# Shaping an antibody Fv against a bacterial zinc ribbon protein

Target, a bacterial zinc ribbon domain-containing protein (possibly one domain of it): MSLLIEPVFSGPRKVLQQAHDILAAAHIASRLTLPKRTDSLLKVSREHADQARMLLARWNVPEGRVLSAVEAAFYFCPACHAALSDGALRCPACGAFVGDPHAL

Starting antibody Fv: VH: QVQLVQSGAEVKKPGASVKVSCKASGYTFNSNKVHWVRQAPGQGLEYMGWINLKLDLTNYAQKFQGRVTMTRDTSISTVYMEVRRLRSDDTAVYYCATQDDYIDVWGQGTLVTVSS VL: DIVMTQSPSSLSASVGDRVTITCRASQNIDKFLHWYQHEPGKAPKLLIYAATKLQGGVTSRFSGSGSGTDFTLTISTLQPEDFATYYCLQDSIFPNTFGGGTKVDIK

This is the structural model for those sequences.
């Protein structure tokens, strides 16, 4: 089971497409998404998230940003894994407080 | 304006290989990615894979893994797609296409016929 | 692989008709859905990208709608040059996958 839900990388669309290709060539499935923010997100399975982050960090693209597991939590509820809107204070699925991740 | 010109039609025997070329021409060659798509007679479009020219990477759809190789010669703005161990069901028109934000410019197609 | 279910597989229509073609994705692909027109013997032509955006140089008779899993291509007033086969393509999850195609024939 490989749900592609863990965000690992953000950036402009063209940079995200390159990151998508890097992961594809390493046989790591990934999904392009349209975000509520200005940047698009690249999502992988939780099982492959750390490997994806390592590959993309080694690529070291200036216009994109590898998202740590902590930063990725801003996009998912830590309790139930439901996707979160930008700026959400409460998880819409379970009600858990998910406050502004930049305040941490 | 980018144009893609493919090599001419080919007739092959089962078991042989075919190598189709796709040459970019025009004002600016900006594509960082070339896709290959085929259409067998009476069938729809079937995606084969891509070559990413900036990253020097390839990826193939599972059906073609192990039989297809995509390469390039940047000095002449050309990519190649080779299918090995041809079968009669590889008879198709093969298209190359470039991607800027989306797949938008296509070659004219190359008919490959595999017959005994 | 993402399965793109396109319907109808064929239709007959007259010049002036409104034509609607649908694609359904087996998983959420957001707006990573594109529509192509293909005539035999010619290269495919991009009509609509990102589900709803009209490609430059394409007549405004074509429009697209949808997001997620359900997508529609509409031809508002069918013209003689619109008799072709139409394909949706998703590029959210590799490999890219096409719908089965919709052949639009003259009635």
């Amino acid at each position: 089971m490989s749900l592609l839900i863990e965000p690992v990388f953000s950036g402009p669309r063209k940079v995200l497409q390159q990151a998508h290709d890097i992961l594809a060539a390493a046989h790591i499935a990934s999904r392009l998404t349209l975000p509520k923010r200005t940047d698009s997100l690249l999502k992988v399975s939780r099982e492959h998230a750390d490997q994806a982050r390592m590959l993309l960090a080694r690529w070291n693209v200036p216009e994109g940003r590898v998202l740590s597991a902590v930063e990725a939590a801003f996009y998912f509820c830590p309790a139930c894994h439901a996707a979160l809107s930008d700026g959400a204070l409460r998880c819409p699925a379970c009600g858990a407080f998910v406050g502004d991740p930049h305040a941490l | 304006q980018v144009q893609l010109v493919q090599s001419g039609a080919e007739v092959k025997k089962p078991g042989a290989s075919v190598k189709v070329s796709c040459k970019a021409s025009g004002y600016t060659f900006n594509s960082n990615k070339v896709h290959w798509v085929r259409q067998a007679p009476g069938q729809g479009l079937e995606y084969m894979g891509w070559i990413n020219l900036k990253l020097d990477l390839t990826n193939y759809a599972q059906k073609f893994q192990g039989r297809v190789t995509m390469t390039r010669d940047t000095s002449i703005s050309t990519v190649y797609m080779e299918v090995r161990r041809l079968r009669s069901d590889d008879t198709a028109v093969y298209y190359c296409a470039t991607q800027d934000d989306y797949i938008d410019v296509w070659g004219q197609g190359t008919l490959v016929t595999v017959s005994s | 692989d993402i399965v793109m279910t396109q319907s109808p597989s064929s239709l007959s229509a007259s010049v002036g008709d409104r034509v609607t073609i649908t694609c359904r994705a087996s998983q959420n692909i957001d707006k990573f859905l594109h529509w192509y027109q293909h005539e035999p013997g010619k290269a495919p032509k991009l009509l609509i990208y990102a589900a709803t955006k009209l490609q430059g140089g394409v007549t405004s008779r074509f429009s697209g709608s949808g997001s997620g899993t359900d997508f529609t291509l509409t031809i508002s007033t069918l013209q003689p040059e619109d008799f072709a086969t139409y394909y949706c393509l998703q590029d959210s999850i590799f490999p890219n996958t096409f719908g089965g195609g919709t052949k639009v024939d003259i009635k």

The site comprised helical target residues (Arg13, Lys14, Gln17, Gln18, His20, Asp21, Ile22, Ala24, Ala25 and Trp59) and loop residues (Met1, Leu4, Ser30 to Leu34, and Lys36). Binder positions are marked HC for the heavy chain and LC for the light, numbered sequentially along each.

Every structure and binding outcome here came from prediction, and none was measured. Each trial was built on, and compared with, the current lead. At first that was the starting Fv, which the modelling could not place on the target with confidence.

## The CDR loops of both chains

Trial 1, HC p.Asp100Thr/HC p.Tyr102Phe/LC p.Phe32Trp, was predicted to diminish binding. It removed a charge and a hydroxyl from CDR-H3 and enlarged an aromatic ring in CDR-L1. With no reliable pose before or after, the loss could not be traced to a contact or to any one replacement.

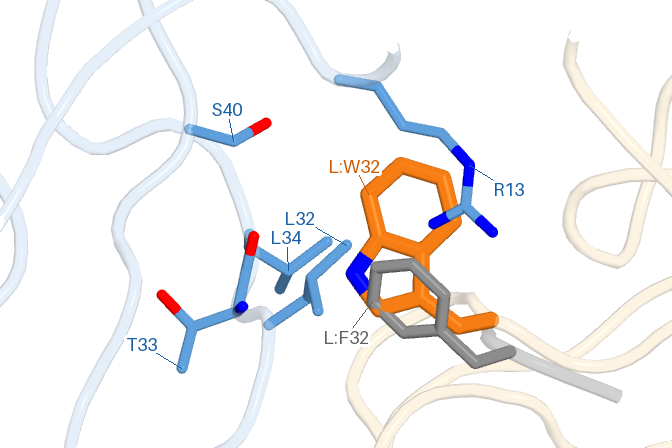
LC p.Phe32Trp is shown with target Arg13, Leu32, Thr33 and Leu34, with the old side chain gray, the new one orange and target residues blue. Here and below, any dashes link polar atoms that lie close in one sampled model; the description keeps to bonds found in a majority of the models.

In trial 2, HC p.Asn52Leu was predicted to make the Fv bind more weakly. Leucine is close to asparagine in size, but its side chain cannot form hydrogen bonds. This suggested that polarity mattered at this CDR-H2 position, although the pose remained uncertain.

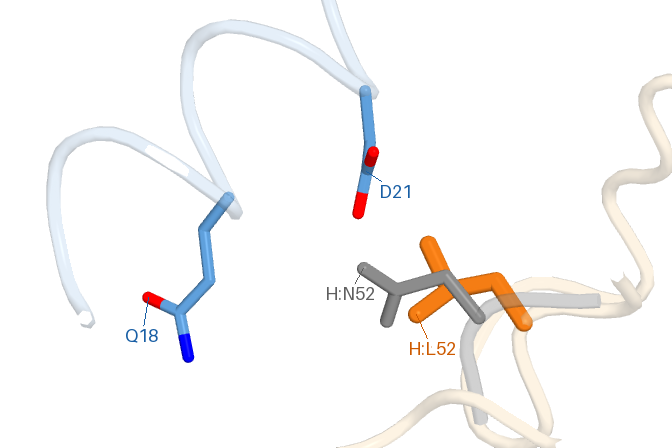
HC p.Asn52Leu is shown with target Gln18 and Asp21.

For trial 3, HC p.Asp100Tyr/LC p.Ile93Asn, the prediction was weaker binding. An acid in CDR-H3 became aromatic, and a hydrophobic residue in CDR-L3 became polar. No dependable contacts emerged to separate their effects.

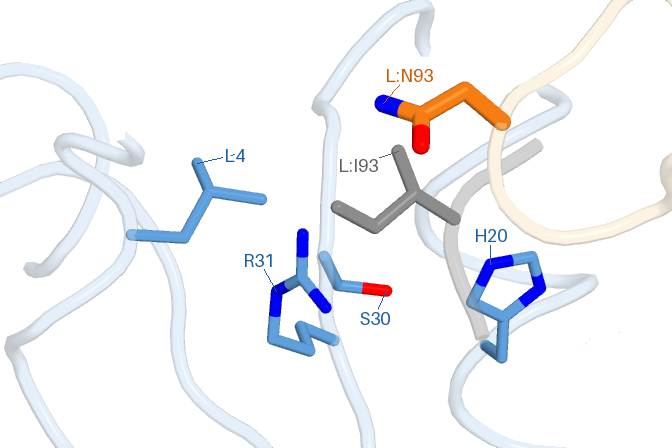
LC p.Ile93Asn is shown with target Leu4, His20, Ser30 and Arg31.

Trial 4 made LC p.Ile93Phe alone, which was predicted to diminish binding. The position stayed hydrophobic but exchanged a branched chain for a larger, flat ring. Hydrophobicity alone therefore seemed insufficient, though there was still no settled pose to show why.

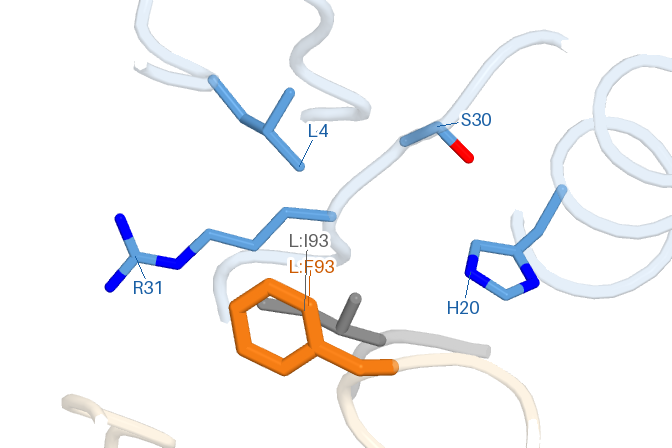
LC p.Ile93Phe is shown with target Leu4, His20, Ser30 and Arg31.

## CDR-H2 and its neighbouring loops

HC p.Lys54Arg, in trial 5, was predicted to leave binding essentially unchanged. One long, positive side chain replaced another in CDR-H2, and the placement of the Fv stayed unresolved. The replacement was not kept.

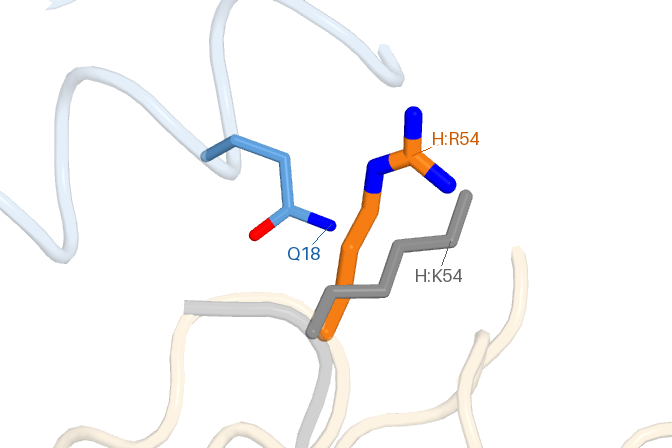
HC p.Lys54Arg is shown with target Gln18.

Trial 6 combined HC p.Asn32Asp/HC p.Asn52Asp/HC p.Gln99Gly and was predicted to bind more weakly. It added negative charges to CDR-H1 and CDR-H2 and removed a side chain from CDR-H3. Either charge or added flexibility could have been costly, but no trustworthy pose was available to decide.

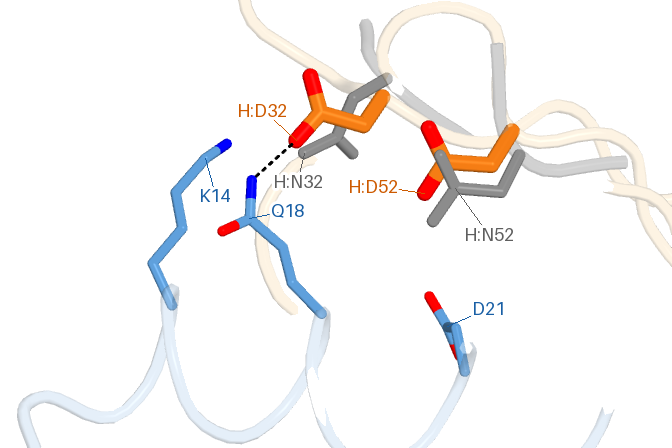
HC p.Asn52Asp and HC p.Asn32Asp are shown with target Lys14, Gln18 and Asp21.

In trial 7, HC p.Lys54Ile/HC p.Leu55Trp was predicted to diminish binding. The pair made CDR-H2 more hydrophobic and put a bulky indole at HC position 55, without giving the Fv a definite position on the target.

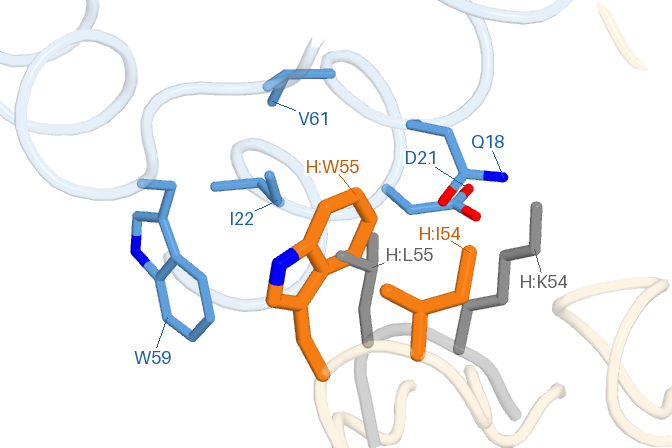
HC p.Leu55Trp and HC p.Lys54Ile are shown with target Gln18, Asp21, Ile22 and Trp59.

Trial 8, HC p.Asn52His/HC p.Lys54Tyr/HC p.Tyr102Ile, was predicted to bind more weakly. Two rings entered CDR-H2 and one left CDR-H3, again with no reliable contacts to interpret. The starting Fv remained the current lead.

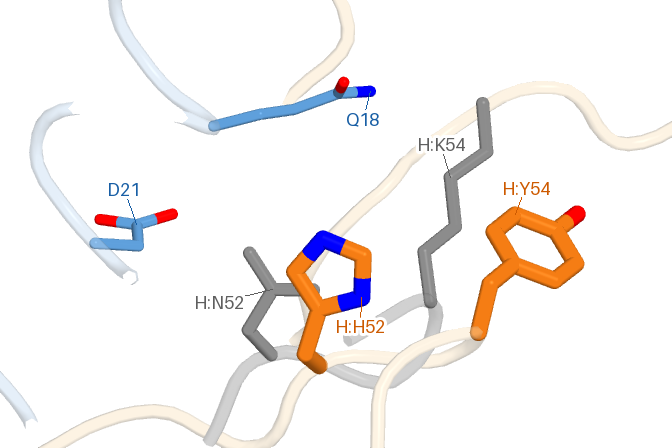
HC p.Asn52His and HC p.Lys54Tyr are shown with target Gln18 and Asp21.

## The helical face around target Asp21 and Ala24

Trial 9 introduced HC p.Asn59Phe, which was predicted to boost binding greatly. The Fv now adopted a credible pose, with the new CDR-H2 ring resting against target Ala24. Alanine's small methyl group leaves room for a large hydrophobic partner, so the phenylalanine plausibly covered a patch that a short amide covered poorly. This design became the current lead.

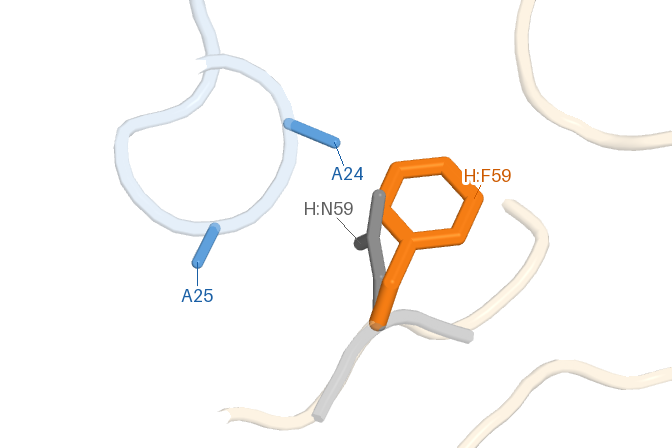
HC p.Asn59Phe is shown with target Ala24 and Ala25.

With HC p.Trp50Arg, trial 10 was predicted to bind far more weakly. HC Trp50, in CDR-H2, had lain against target Asp21, and with arginine there the model lost its confident pose. Placing a positive charge near an aspartate can look attractive, but the broad, rigid indole apparently gave support that a flexible arginine could not. Tryptophan stayed.

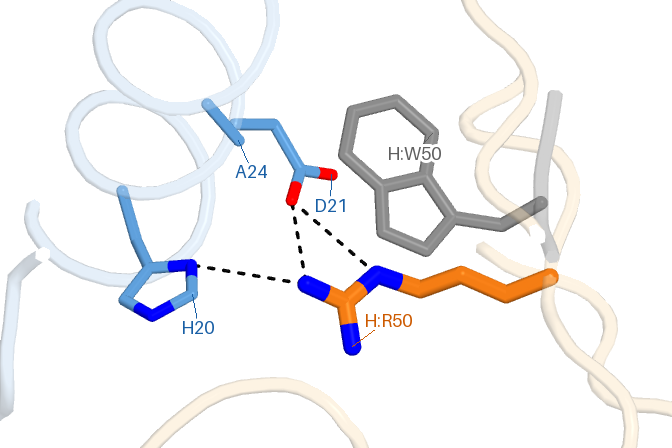
HC p.Trp50Arg is shown with target His20, Asp21 and Ala24.

Trial 11, HC p.Lys54Asn/HC p.Phe59Asn/LC p.Thr52Asp, was predicted to diminish binding. HC position 54 only grazed target Gln18 with either side chain, and LC position 52, in CDR-L2, had no persistent contact. HC Asn59 still met target Ala24, and HC Asn52 gained a hydrogen bond to target Gln18. However, LC Phe94 lost its packing against target His20, Asp21 and Ala24. Removing the HC ring may have unsettled the neighbouring light chain, but this trial could not isolate the cause. The current lead was retained.

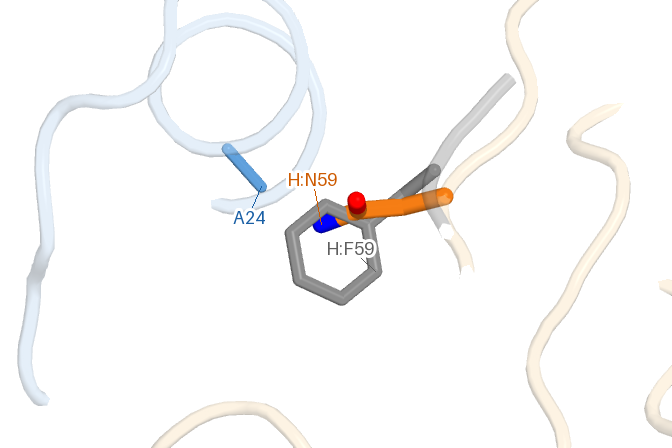
HC p.Phe59Asn is shown with target Ala24.

## CDR-L1 and the target loop

In trial 12, LC p.Phe32Val/LC p.Thr52Asp was predicted to bind more tightly. Valine packed against target Leu32, Thr33 and Leu34, just as phenylalanine had, while LC Asp52 made no lasting contact. A compact hydrophobic residue may have fitted this loop more comfortably, which would also agree with the weaker prediction when tryptophan was included in trial 1. Still, the contacts did not explain the gain, and neither replacement was tested alone. Both were carried forward.

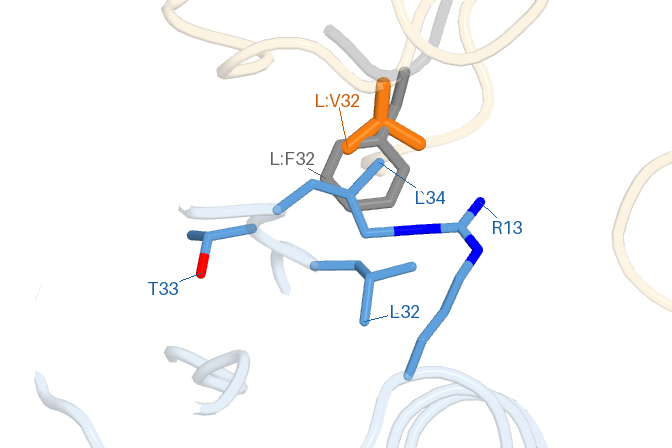
LC p.Phe32Val is shown with target Arg13, Leu32, Thr33 and Leu34.

Trial 13 made HC p.Lys54Asn/LC p.Lys31Gly/LC p.Asn96Asp, and the set was predicted to boost binding. HC position 54 gave up its faint contact with target Gln18. LC Lys31 had brushed target Leu34 and Lys36, whereas glycine brushed only target Leu34. LC position 96, in CDR-L3, had no consistent contact before or after.

Since these positions gained no contacts, charge offered one possible explanation. Losing two lysines and adding an aspartate could suit a site bearing several basic residues, and it removed a lysine from beside target Lys36. No single replacement could be credited, and all three entered the current lead.

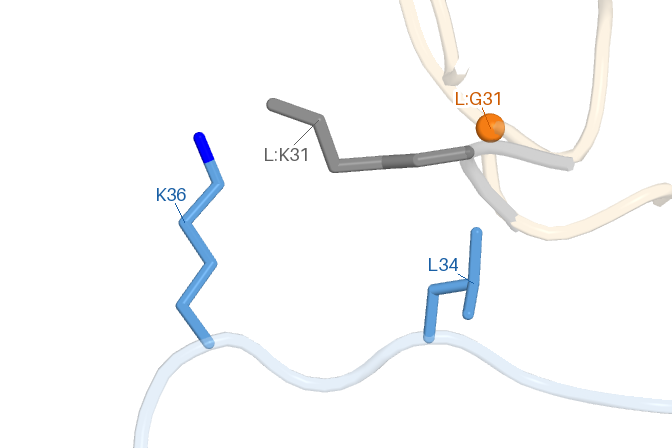
LC p.Lys31Gly is shown with target Leu34 and Lys36.

## HC position 59 beside target Ala24

Trial 14, HC p.Asn32Asp/HC p.Phe59Asn, was predicted to bind more weakly. HC position 32 had no stable contact in either form. HC Asn59 stayed against target Ala24 and added a hydrogen bond to its backbone, but LC Phe94 no longer packed against target His20. The new bond apparently did not make up for what the pair cost, and neither replacement was kept.

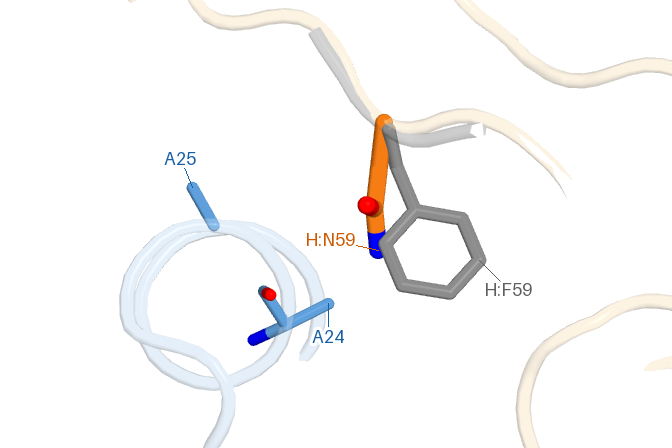
HC p.Phe59Asn, from trial 14, is shown with target Ala24 and Ala25.

Trial 15 isolated HC p.Phe59Asn, which was predicted to diminish binding on its own. The asparagine again packed on target Ala24 and bonded to its backbone, and HC Asn52 gained a hydrogen bond to target Gln18. Meanwhile, HC Leu55 lost contact with target Trp59, and LC Phe94 with target His20.

The phenylalanine thus seemed to help seat hydrophobic residues on both chains. Added hydrogen bonds need not repay lost packing, partly because polar groups must give up bonds to water to form them. HC Phe59 was retained.

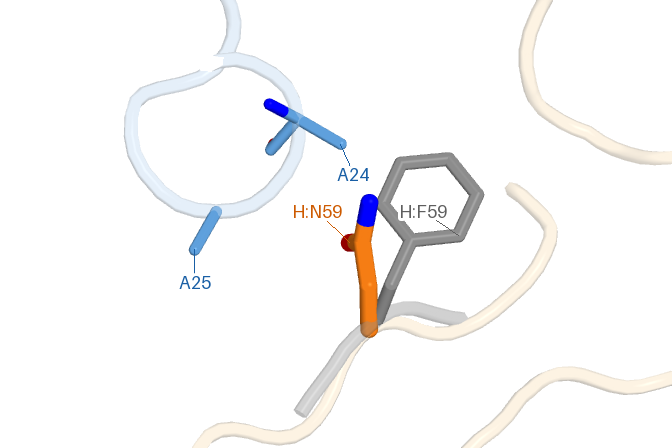
HC p.Phe59Asn, from trial 15, is shown with target Ala24 and Ala25.

## CDR-H3, CDR-L1 and the basic target residues

For trial 16, HC p.Asp100Ser/HC p.Tyr102His/LC p.Asp30Ser, binding was predicted to be weaker. HC Asp100 had formed a salt bridge with target Lys14, whereas serine only skimmed target Lys14 and Gln17. HC Tyr102 had both packed against and hydrogen-bonded to target Arg13, but histidine held no regular contact. LC Ser30 kept the packing on target Thr33 while reducing a salt bridge with target Arg31 to a hydrogen bond.

HC Asn52 gained a hydrogen bond to target Gln18, yet interactions with three basic target residues had been eroded. Those losses probably explained the outcome, although their individual shares were unknown. The set was not kept.

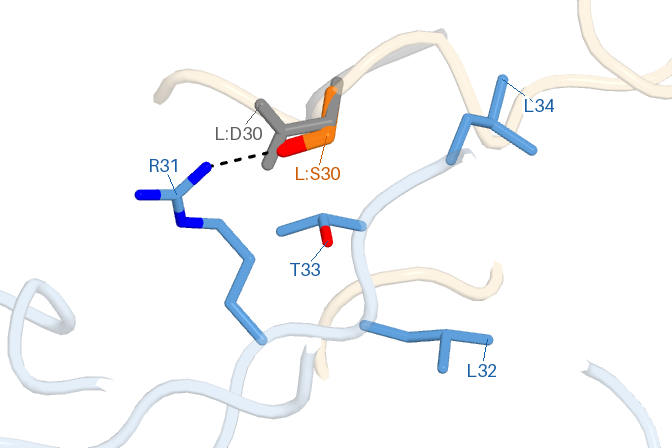
LC p.Asp30Ser is shown with target Arg31, Leu32, Thr33 and Leu34.

## The whole interface

The best design overall came from trial 13 and carried HC p.Lys54Asn/HC p.Asn59Phe/LC p.Lys31Gly/LC p.Phe32Val/LC p.Thr52Asp/LC p.Asn96Asp. It was predicted to bind far more tightly than the starting Fv, with moderate confidence in the modelled interface.

Final antibody Fv: VH: QVQLVQSGAEVKKPGASVKVSCKASGYTFNSNKVHWVRQAPGQGLEYMGWINLNLDLTFYAQKFQGRVTMTRDTSISTVYMEVRRLRSDDTAVYYCATQDDYIDVWGQGTLVTVSS VL: DIVMTQSPSSLSASVGDRVTITCRASQNIDGVLHWYQHEPGKAPKLLIYAADKLQGGVTSRFSGSGSGTDFTLTISTLQPEDFATYYCLQDSIFPDTFGGGTKVDIK

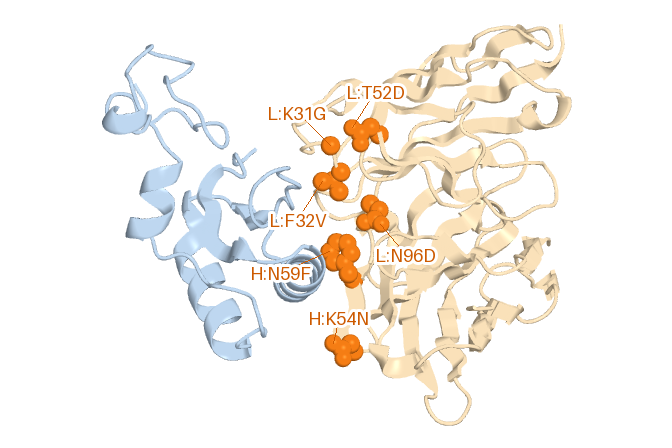
The whole final complex is shown with the target pale blue, the binder pale orange and side chains that differ from the start as orange spheres.

## What the target wanted from a binder

On the helical face, the predictions favored large aromatic side chains at HC Phe59, against target Ala24, and HC Trp50, against target Asp21. These had the strongest support from single replacements. Around them, LC Phe94 covered target His20, Asp21 and Ala24, while HC Leu55 and Leu57 shared target Ile22 and Trp59. Target Asp21 also had polar partners, a salt bridge from HC Lys33 and a hydrogen bond from HC Asn52, which may explain why leucine, aspartate and histidine at HC position 52 all appeared in designs predicted to bind more weakly.

For the basic residues, the models favored acids, with HC Asp100 and Asp101 at target Lys14 and LC Asp30 at target Arg31, together with HC Tyr102 at target Arg13. Along the target loops they favored moderately sized, branched side chains: LC Val32 against target Leu32 and Leu34, and LC Ile93 against target Leu4 and Arg31. LC Ser92 added hydrogen bonds to target His20 and the backbone of target Leu32.

The predictions argued against arginine at HC position 50, asparagine at HC position 59, leucine at HC position 52 and phenylalanine at LC position 93. More tentatively, because the evidence came from combined replacements, they disfavored removing the acids that met basic target residues, enlarging LC position 32, or keeping lysine near target Lys36. Above all, they favored preserving the aromatic packing on the helix over trading it for extra hydrogen bonds.